Target, prebacteriocin from Lactobacillaceae: MNKSQTAVFNDIDKAYQDDEIQAIPELRDMLLGYAKQLNNNGNDDVIVAKVRSDISKYAILHQYQVPKALHDLYHDLDHKTYYGNTNVVPFIIN

Starting binder: MSERELRRLRELLEIAEDPGASRREKLEAIREGLELIGENVPEGMEYSYIEEFLENAESDDEYLRLGVAVLREAYRRAAEELRRRAR

Every structure and binding effect described here is a computational prediction, not a measurement.

The first variant changes the binder's S to L at position 48 and L to R at position 66. S48 rests against target Y74 and makes a backbone hydrogen bond with it, while L66 covers target K57, I60 and L61. With these substitutions, the binder is predicted to bind far less tightly, so the starting binder remains the parent sequence. No reliable pose emerges. Arginine may be repelled by K57, or leucine may crowd Y74.

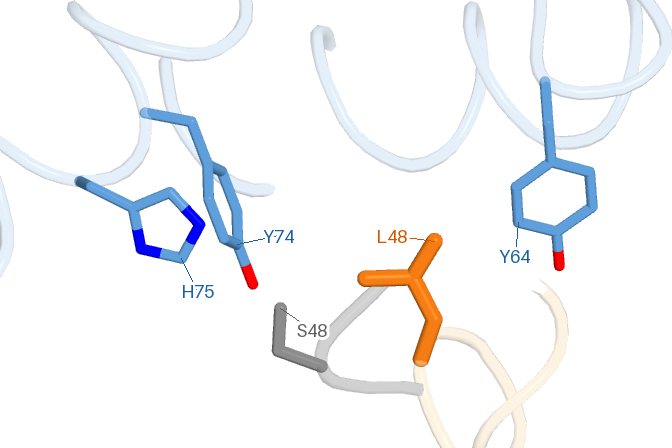
S to L at position 48, overlaid on the parent pose near target Y64, Y74 and H75, with the old side chain gray, the new one orange and target residues blue. These views use one predicted model apiece and draw its polar contacts as dashes; the text counts only contacts that most of the models share.

The next variant changes Y to N at position 49 and F to W at position 53. Binder Y49 lies against target S56, A59, Y64 and Y74 and hydrogen-bonds to H71; binder F53 touches target I60. This pair within the binding region is predicted to disfavor binding and is dropped. The new contacts are uncertain, but asparagine probably cannot fill the tyrosine's space.

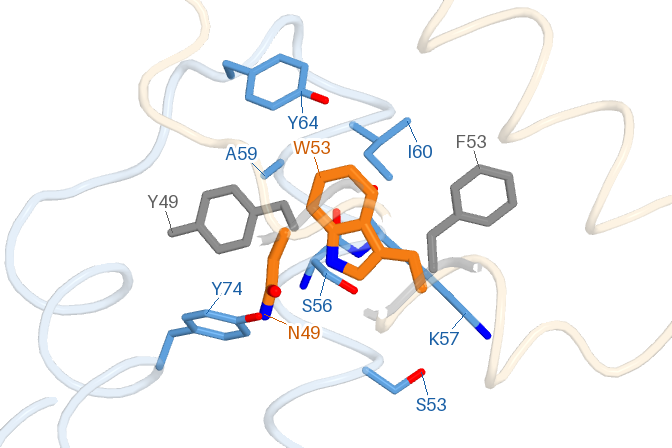
Y to N at position 49 and F to W at position 53, overlaid on the parent pose near target S56, I60, Y64 and Y74.

E to K at position 46 comes with E to Q at position 62. Binder E46 touches target H71, and binder E62 forms a salt bridge with target K57. In this variant, modelled binding is much weaker than in the parent sequence, with no dependable pose. Both substitutions make the binder more positive, which may suit a site bearing target R52 and K57 poorly.

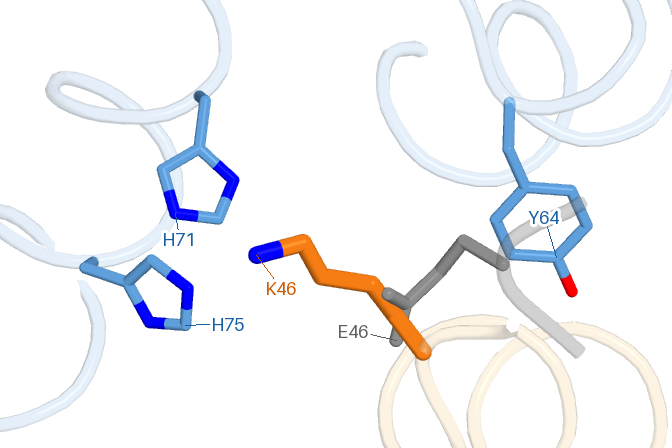
E to K at position 46, with target Y64, H71 and H75.

E to V at position 46 and V to L at position 70 alter residues that touch target H71 and I60, respectively. The pair is expected to strongly disfavor complex formation. The geometry is unresolved, though valine may destabilize its helix, or the longer leucine may crowd I60.

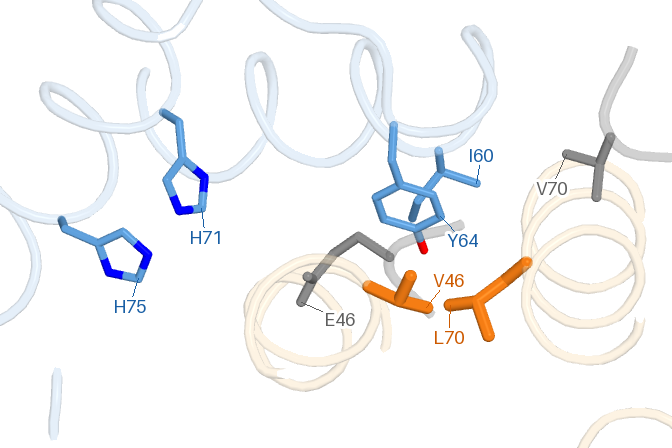
E to V at position 46 and V to L at position 70, with target I60, Y64, H71 and H75.

F to L at position 53 and V to A at position 70 shrink two side chains that meet target I60. The prediction is a much worse binder, without a settled pose. Less nonpolar cover for I60 is a plausible cause.

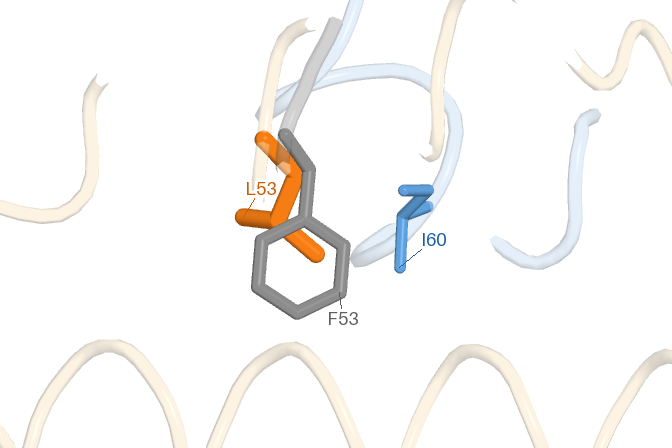
F to L at position 53, with target I60.

Y to N at position 49 now appears alone, replacing the ring that reaches target S56, A59, Y64, H71 and Y74. With this substitution, the binder is predicted to bind far less tightly and cannot be placed reliably. This suggests that the tyrosine is an anchor, combining broad packing with a hydrogen bond. The milder loss alongside tryptophan at position 53 hints at partial compensation.

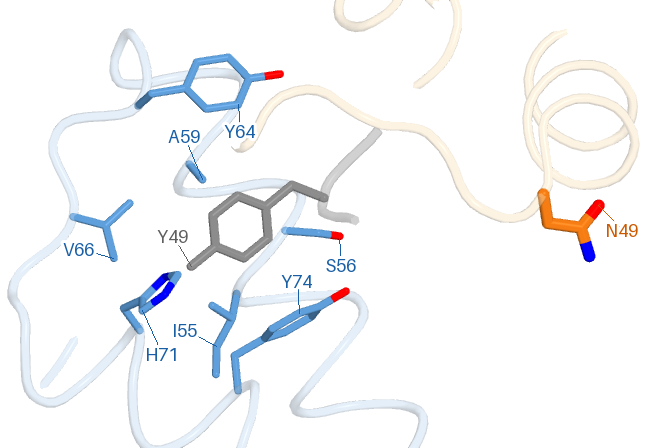
Y to N at position 49, overlaid on the parent pose near target S56, A59, Y64, H71 and Y74.

Another variant changes S to F at position 48 and E to R at position 52. Binder S48 contacts target Y74, while binder E52 touches target S56 and forms a salt bridge with target R52. Together the substitutions are computed to disfavor binding heavily. No clear pose is available, but two facing arginines could repel, and phenylalanine could be too bulky beside Y74.

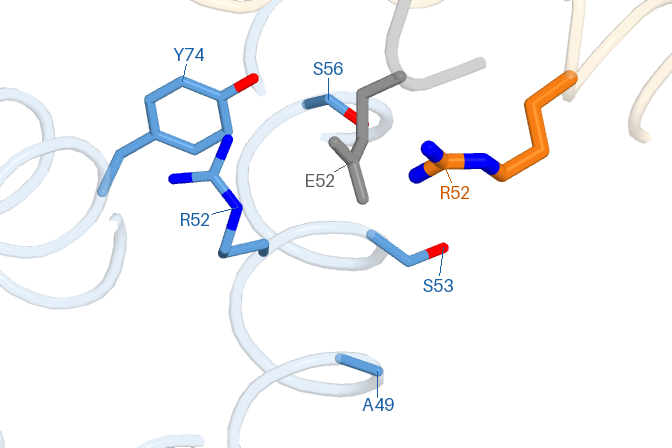
E to R at position 52, overlaid on the parent pose near target R52, S56 and Y74.

Y to H at position 49 is paired with A to F at position 69. The tyrosine spans target Y64, H71 and Y74, whereas the alanine only grazes target I60 and L61. Predicted binding in this variant is far weaker than in the parent sequence, and its placement is uncertain. Histidine may lack tyrosine's reach, although the added phenylalanine could also contribute.

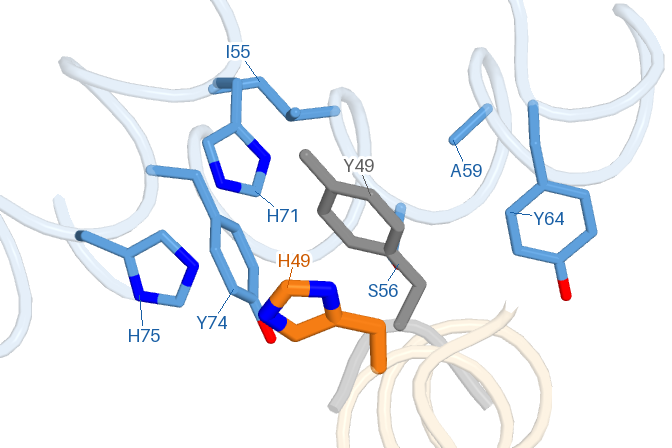
Y to H at position 49, overlaid on the parent pose near target Y64, H71 and Y74.

E to Q at position 52 and E to M at position 62 neutralize the salt-bridge partners of target R52 and K57. The pair is expected to strongly disfavor complex formation and gives no trustworthy pose. Losing negative charge near these basic residues may be responsible.

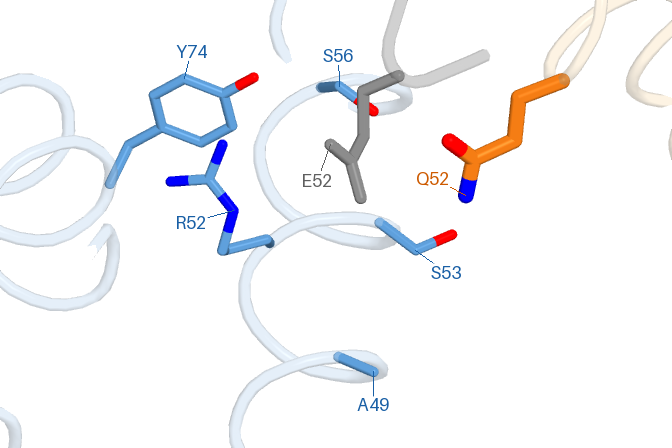
E to Q at position 52, overlaid on the parent pose near target R52, S56 and Y74.

M to E at position 45 changes a binder loop residue that leans on target Y64. The computed result is a much worse binder, with unresolved contacts. A charged group may be costly to strip of water at this spot.

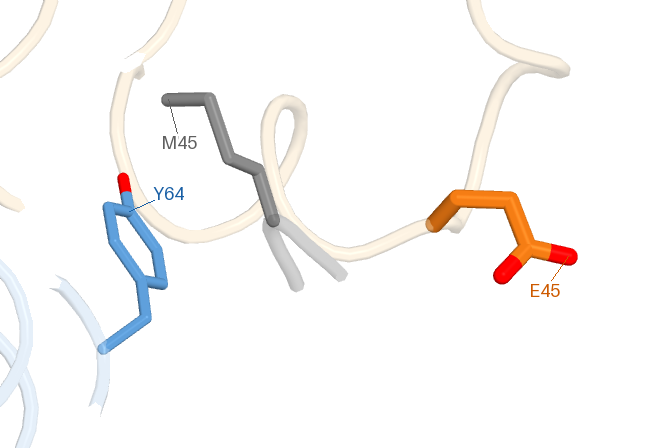
M to E at position 45, overlaid on the parent pose near target Y64.

Y to E at position 49 and E to K at position 52 replace the ring beside target Y64 and Y74 and the acid paired with target R52. With both, the binder is predicted to bind less tightly. There is no firm pose, but burying a carboxylate and placing lysine near arginine could each carry a penalty.

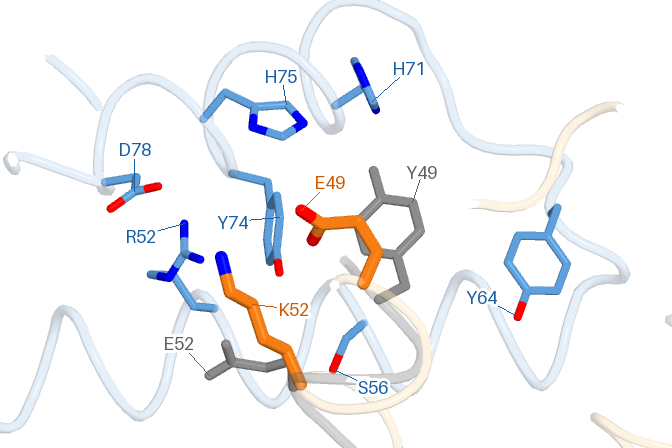
Y to E at position 49 and E to K at position 52, overlaid on the parent pose near target R52, Y64, H71 and Y74.

E to V at position 58 and A to I at position 69 affect the interface's edge. Binder E58 only brushes target K50 and K57, as binder A69 does target I60 and L61. These substitutions are predicted to disfavor binding. The pose is uncertain, and such light original contacts do not explain the loss.

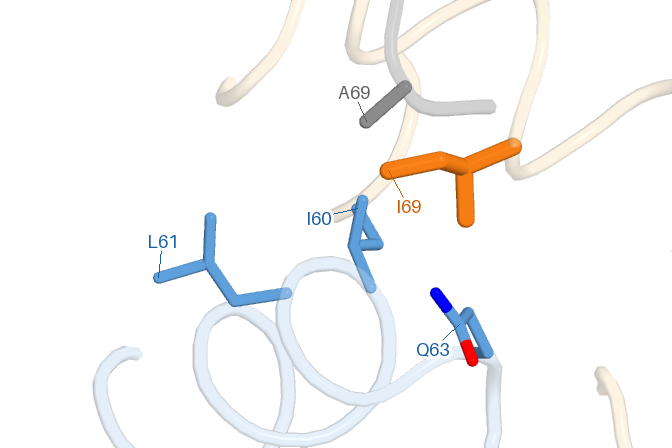
A to I at position 69, with target I60, L61 and Q63.

M to Y at position 45 accompanies E to Y at position 52. The methionine touches target Y64, and the glutamate meets target R52 and S56. In this variant, modelled binding is far weaker than in the parent sequence, with no convincing pose. Either ring might fit poorly, and the lost charge may also matter.

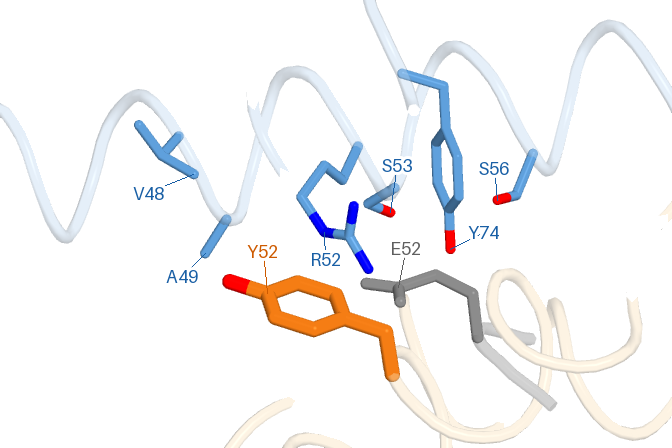
E to Y at position 52, with target R52, S53, S56 and Y74.

E to Q at position 46 and Y to L at position 49 change two neighbors of target H71. The pair is expected to disfavor complex formation sharply. Although the new contacts are unknown, leucine cannot reproduce tyrosine's side-chain hydrogen bond, so hydrophobicity alone may be insufficient here.

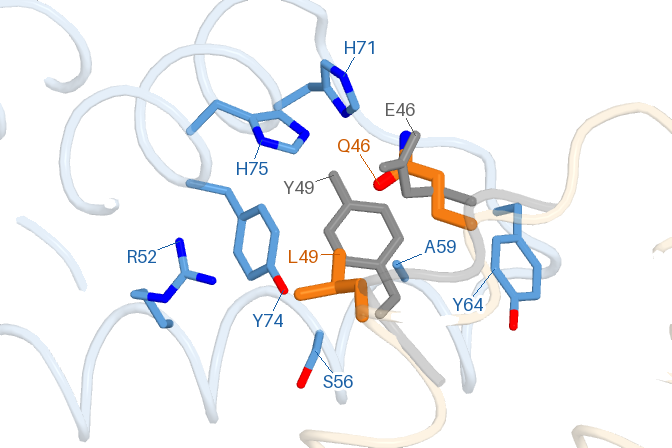
E to Q at position 46 and Y to L at position 49, overlaid on the parent pose near target Y64, H71 and Y74.

N to T at position 56 comes with R to N at position 77. Binder N56 just reaches target S53, and binder R77 hydrogen-bonds to the backbone of target Q63. The prediction is a worse binder with no secure pose, leaving the starting binder as the parent sequence. Asparagine may fall short of Q63, or threonine may strain its helix.

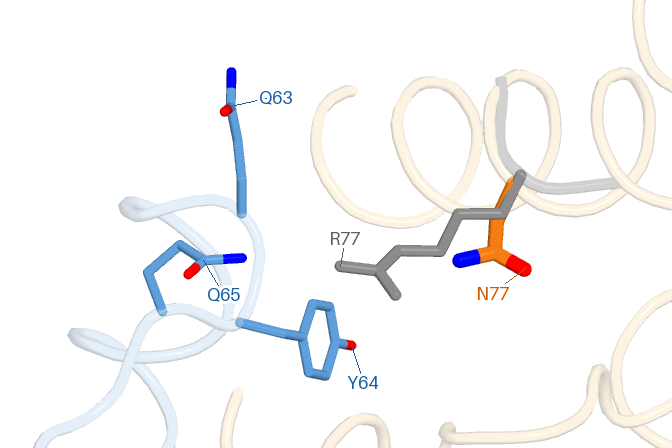
R to N at position 77, overlaid on the parent pose near target Q63, Y64 and Q65.

M to N at position 45 replaces the loop methionine against target Y64. With this substitution, the binder is predicted to bind far more tightly, and the variant becomes the parent sequence. N45 rests on target H71 and hydrogen-bonds to both H71 and H75. Binder E46 moves from target H71 to Y64, binder E62 gains packing against target K57, and binder R77 loses its bond to target Q63. A short, neutral amide probably suits the histidine pair better than methionine, charged glutamate or bulky tyrosine.

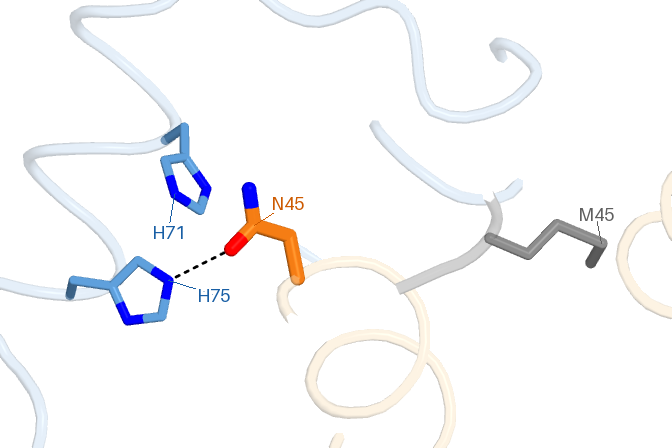
M to N at position 45, with the old binder overlaid on the new pose near target H71 and H75.

On this parent sequence, E to D at position 52 joins L to Q at position 66. The glutamate contacts target R52 and S56, and the leucine covers target K57, I60 and L61. The pair is predicted to favor binding, and both substitutions are carried forward. Binder D52 trades the salt bridge for hydrogen bonds to target S56 and Y74, while binder Q66 touches target L61.

The pose also shifts. Binder L34 now meets target I60 and makes a backbone hydrogen bond with target Y64, and binder I37 reaches target Q63. Binder N45 lets go of target H71, as binder E46 does of target Y64. The shorter acid may allow better seating while preserving charge, but neither substitution is tested alone.

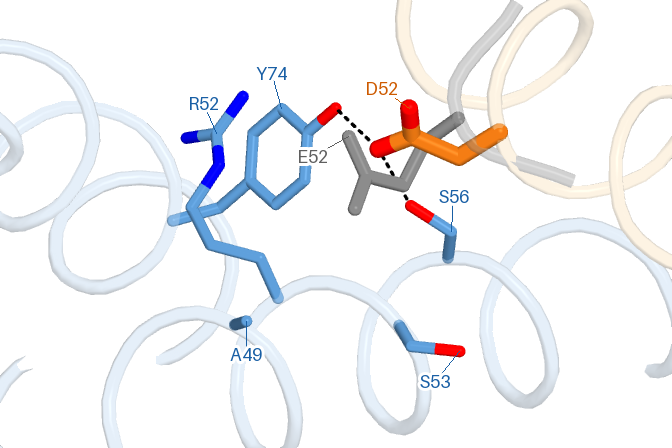
E to D at position 52, with target R52, S56 and Y74.

I to F at position 37 is combined with Y to K at position 49. Binder I37 lies against target Q63 and Y64; binder Y49 sits among target I55, S56, A59, Y64 and Y74, still bonded to H71. In this variant, computed binding is far weaker than in the parent sequence, which is retained. No reliable pose results. Burying lysine in the tyrosine's place is probably costly, and phenylalanine may add crowding.

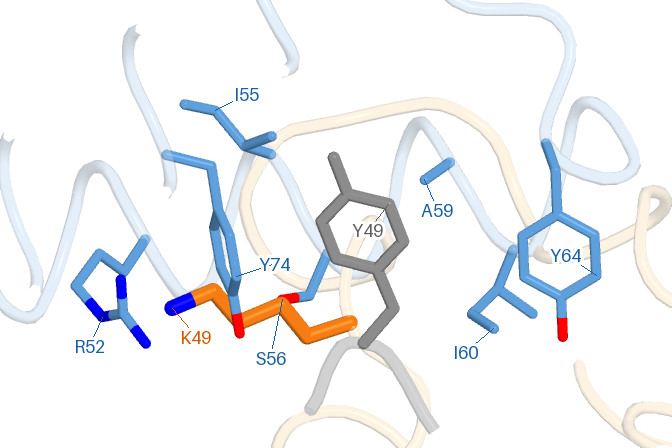
Y to K at position 49, overlaid on the parent pose near target I55, S56, A59, Y64 and Y74.

E to L at position 43 and E to F at position 46 replace two binder acids. E43 has no persistent target contact, while E46 touches target H71 and H75 and hydrogen-bonds to the latter. The pair is expected to favor complex formation and is kept. Both new side chains lie against target Y64, and L43 also meets target H71. Binder G44 gains a backbone hydrogen bond with target H71, and binder N45 gains one with target H75, along with packing. Nonpolar cover for Y64 may settle the loop against the histidines, though the two contributions cannot be separated.

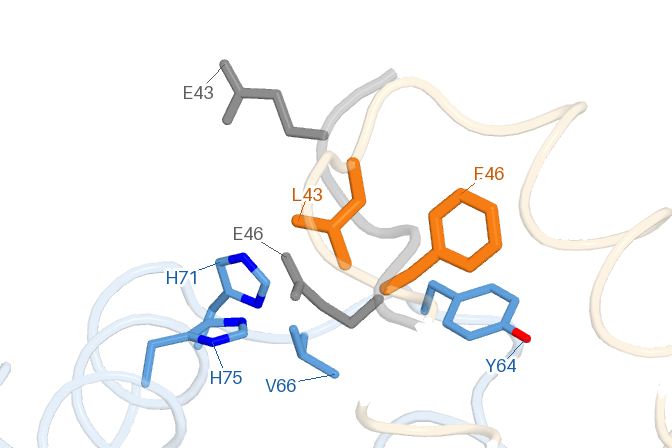
E to L at position 43 and E to F at position 46, with target Y64, V66, H71 and H75.

This variant is the best overall, carrying L43, N45, F46, D52 and Q66. It has a confidently modelled interface and is predicted to bind far better than the starting binder.

Final binder: MSERELRRLRELLEIAEDPGASRREKLEAIREGLELIGENVPLGNFYSYIEDFLENAESDDEYLRQGVAVLREAYRRAAEELRRRAR

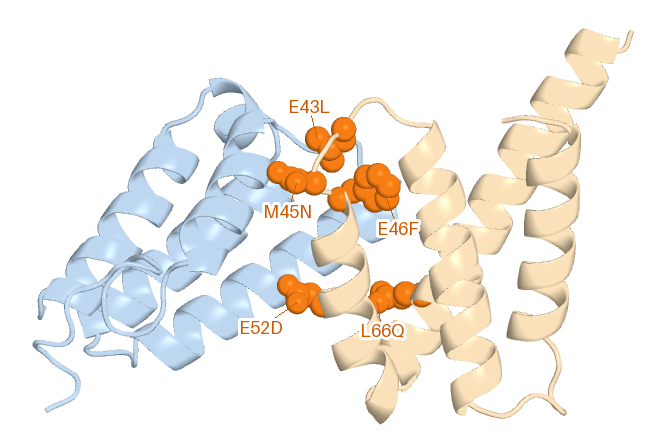
The whole final complex, with the target pale blue, the binder pale orange and side chains that differ from the start as orange spheres.

For this target, the predictions favor a tyrosine at binder position 49, nestled among target I55, S56, A59, I60, Y64 and Y74 and hydrogen-bonded to H71. Around it they favor nonpolar cover: binder L34, F53 and V70 on target I60, and binder I37, V41, L43 and F46 on target Y64. Compact residues supply hydrogen bonds, with binder G44 and N45 engaging target H71 and H75, and binder S48 and D52 engaging target Y74. Binder N56 and Q66 add bonds to target S53 and K57. Asparagine at position 45 is the only gain shown in isolation, so D52 with Q66, and L43 with F46, are best kept as pairs.

The predictions argue most directly against replacing binder Y49 or placing glutamate at position 45. More tentatively, because the evidence comes from paired substitutions, they disfavor a neutral or positive residue at position 52, loss of the acid at 62, arginine at 66, extra bulk at 48 or 69, and resizing the valine at 70.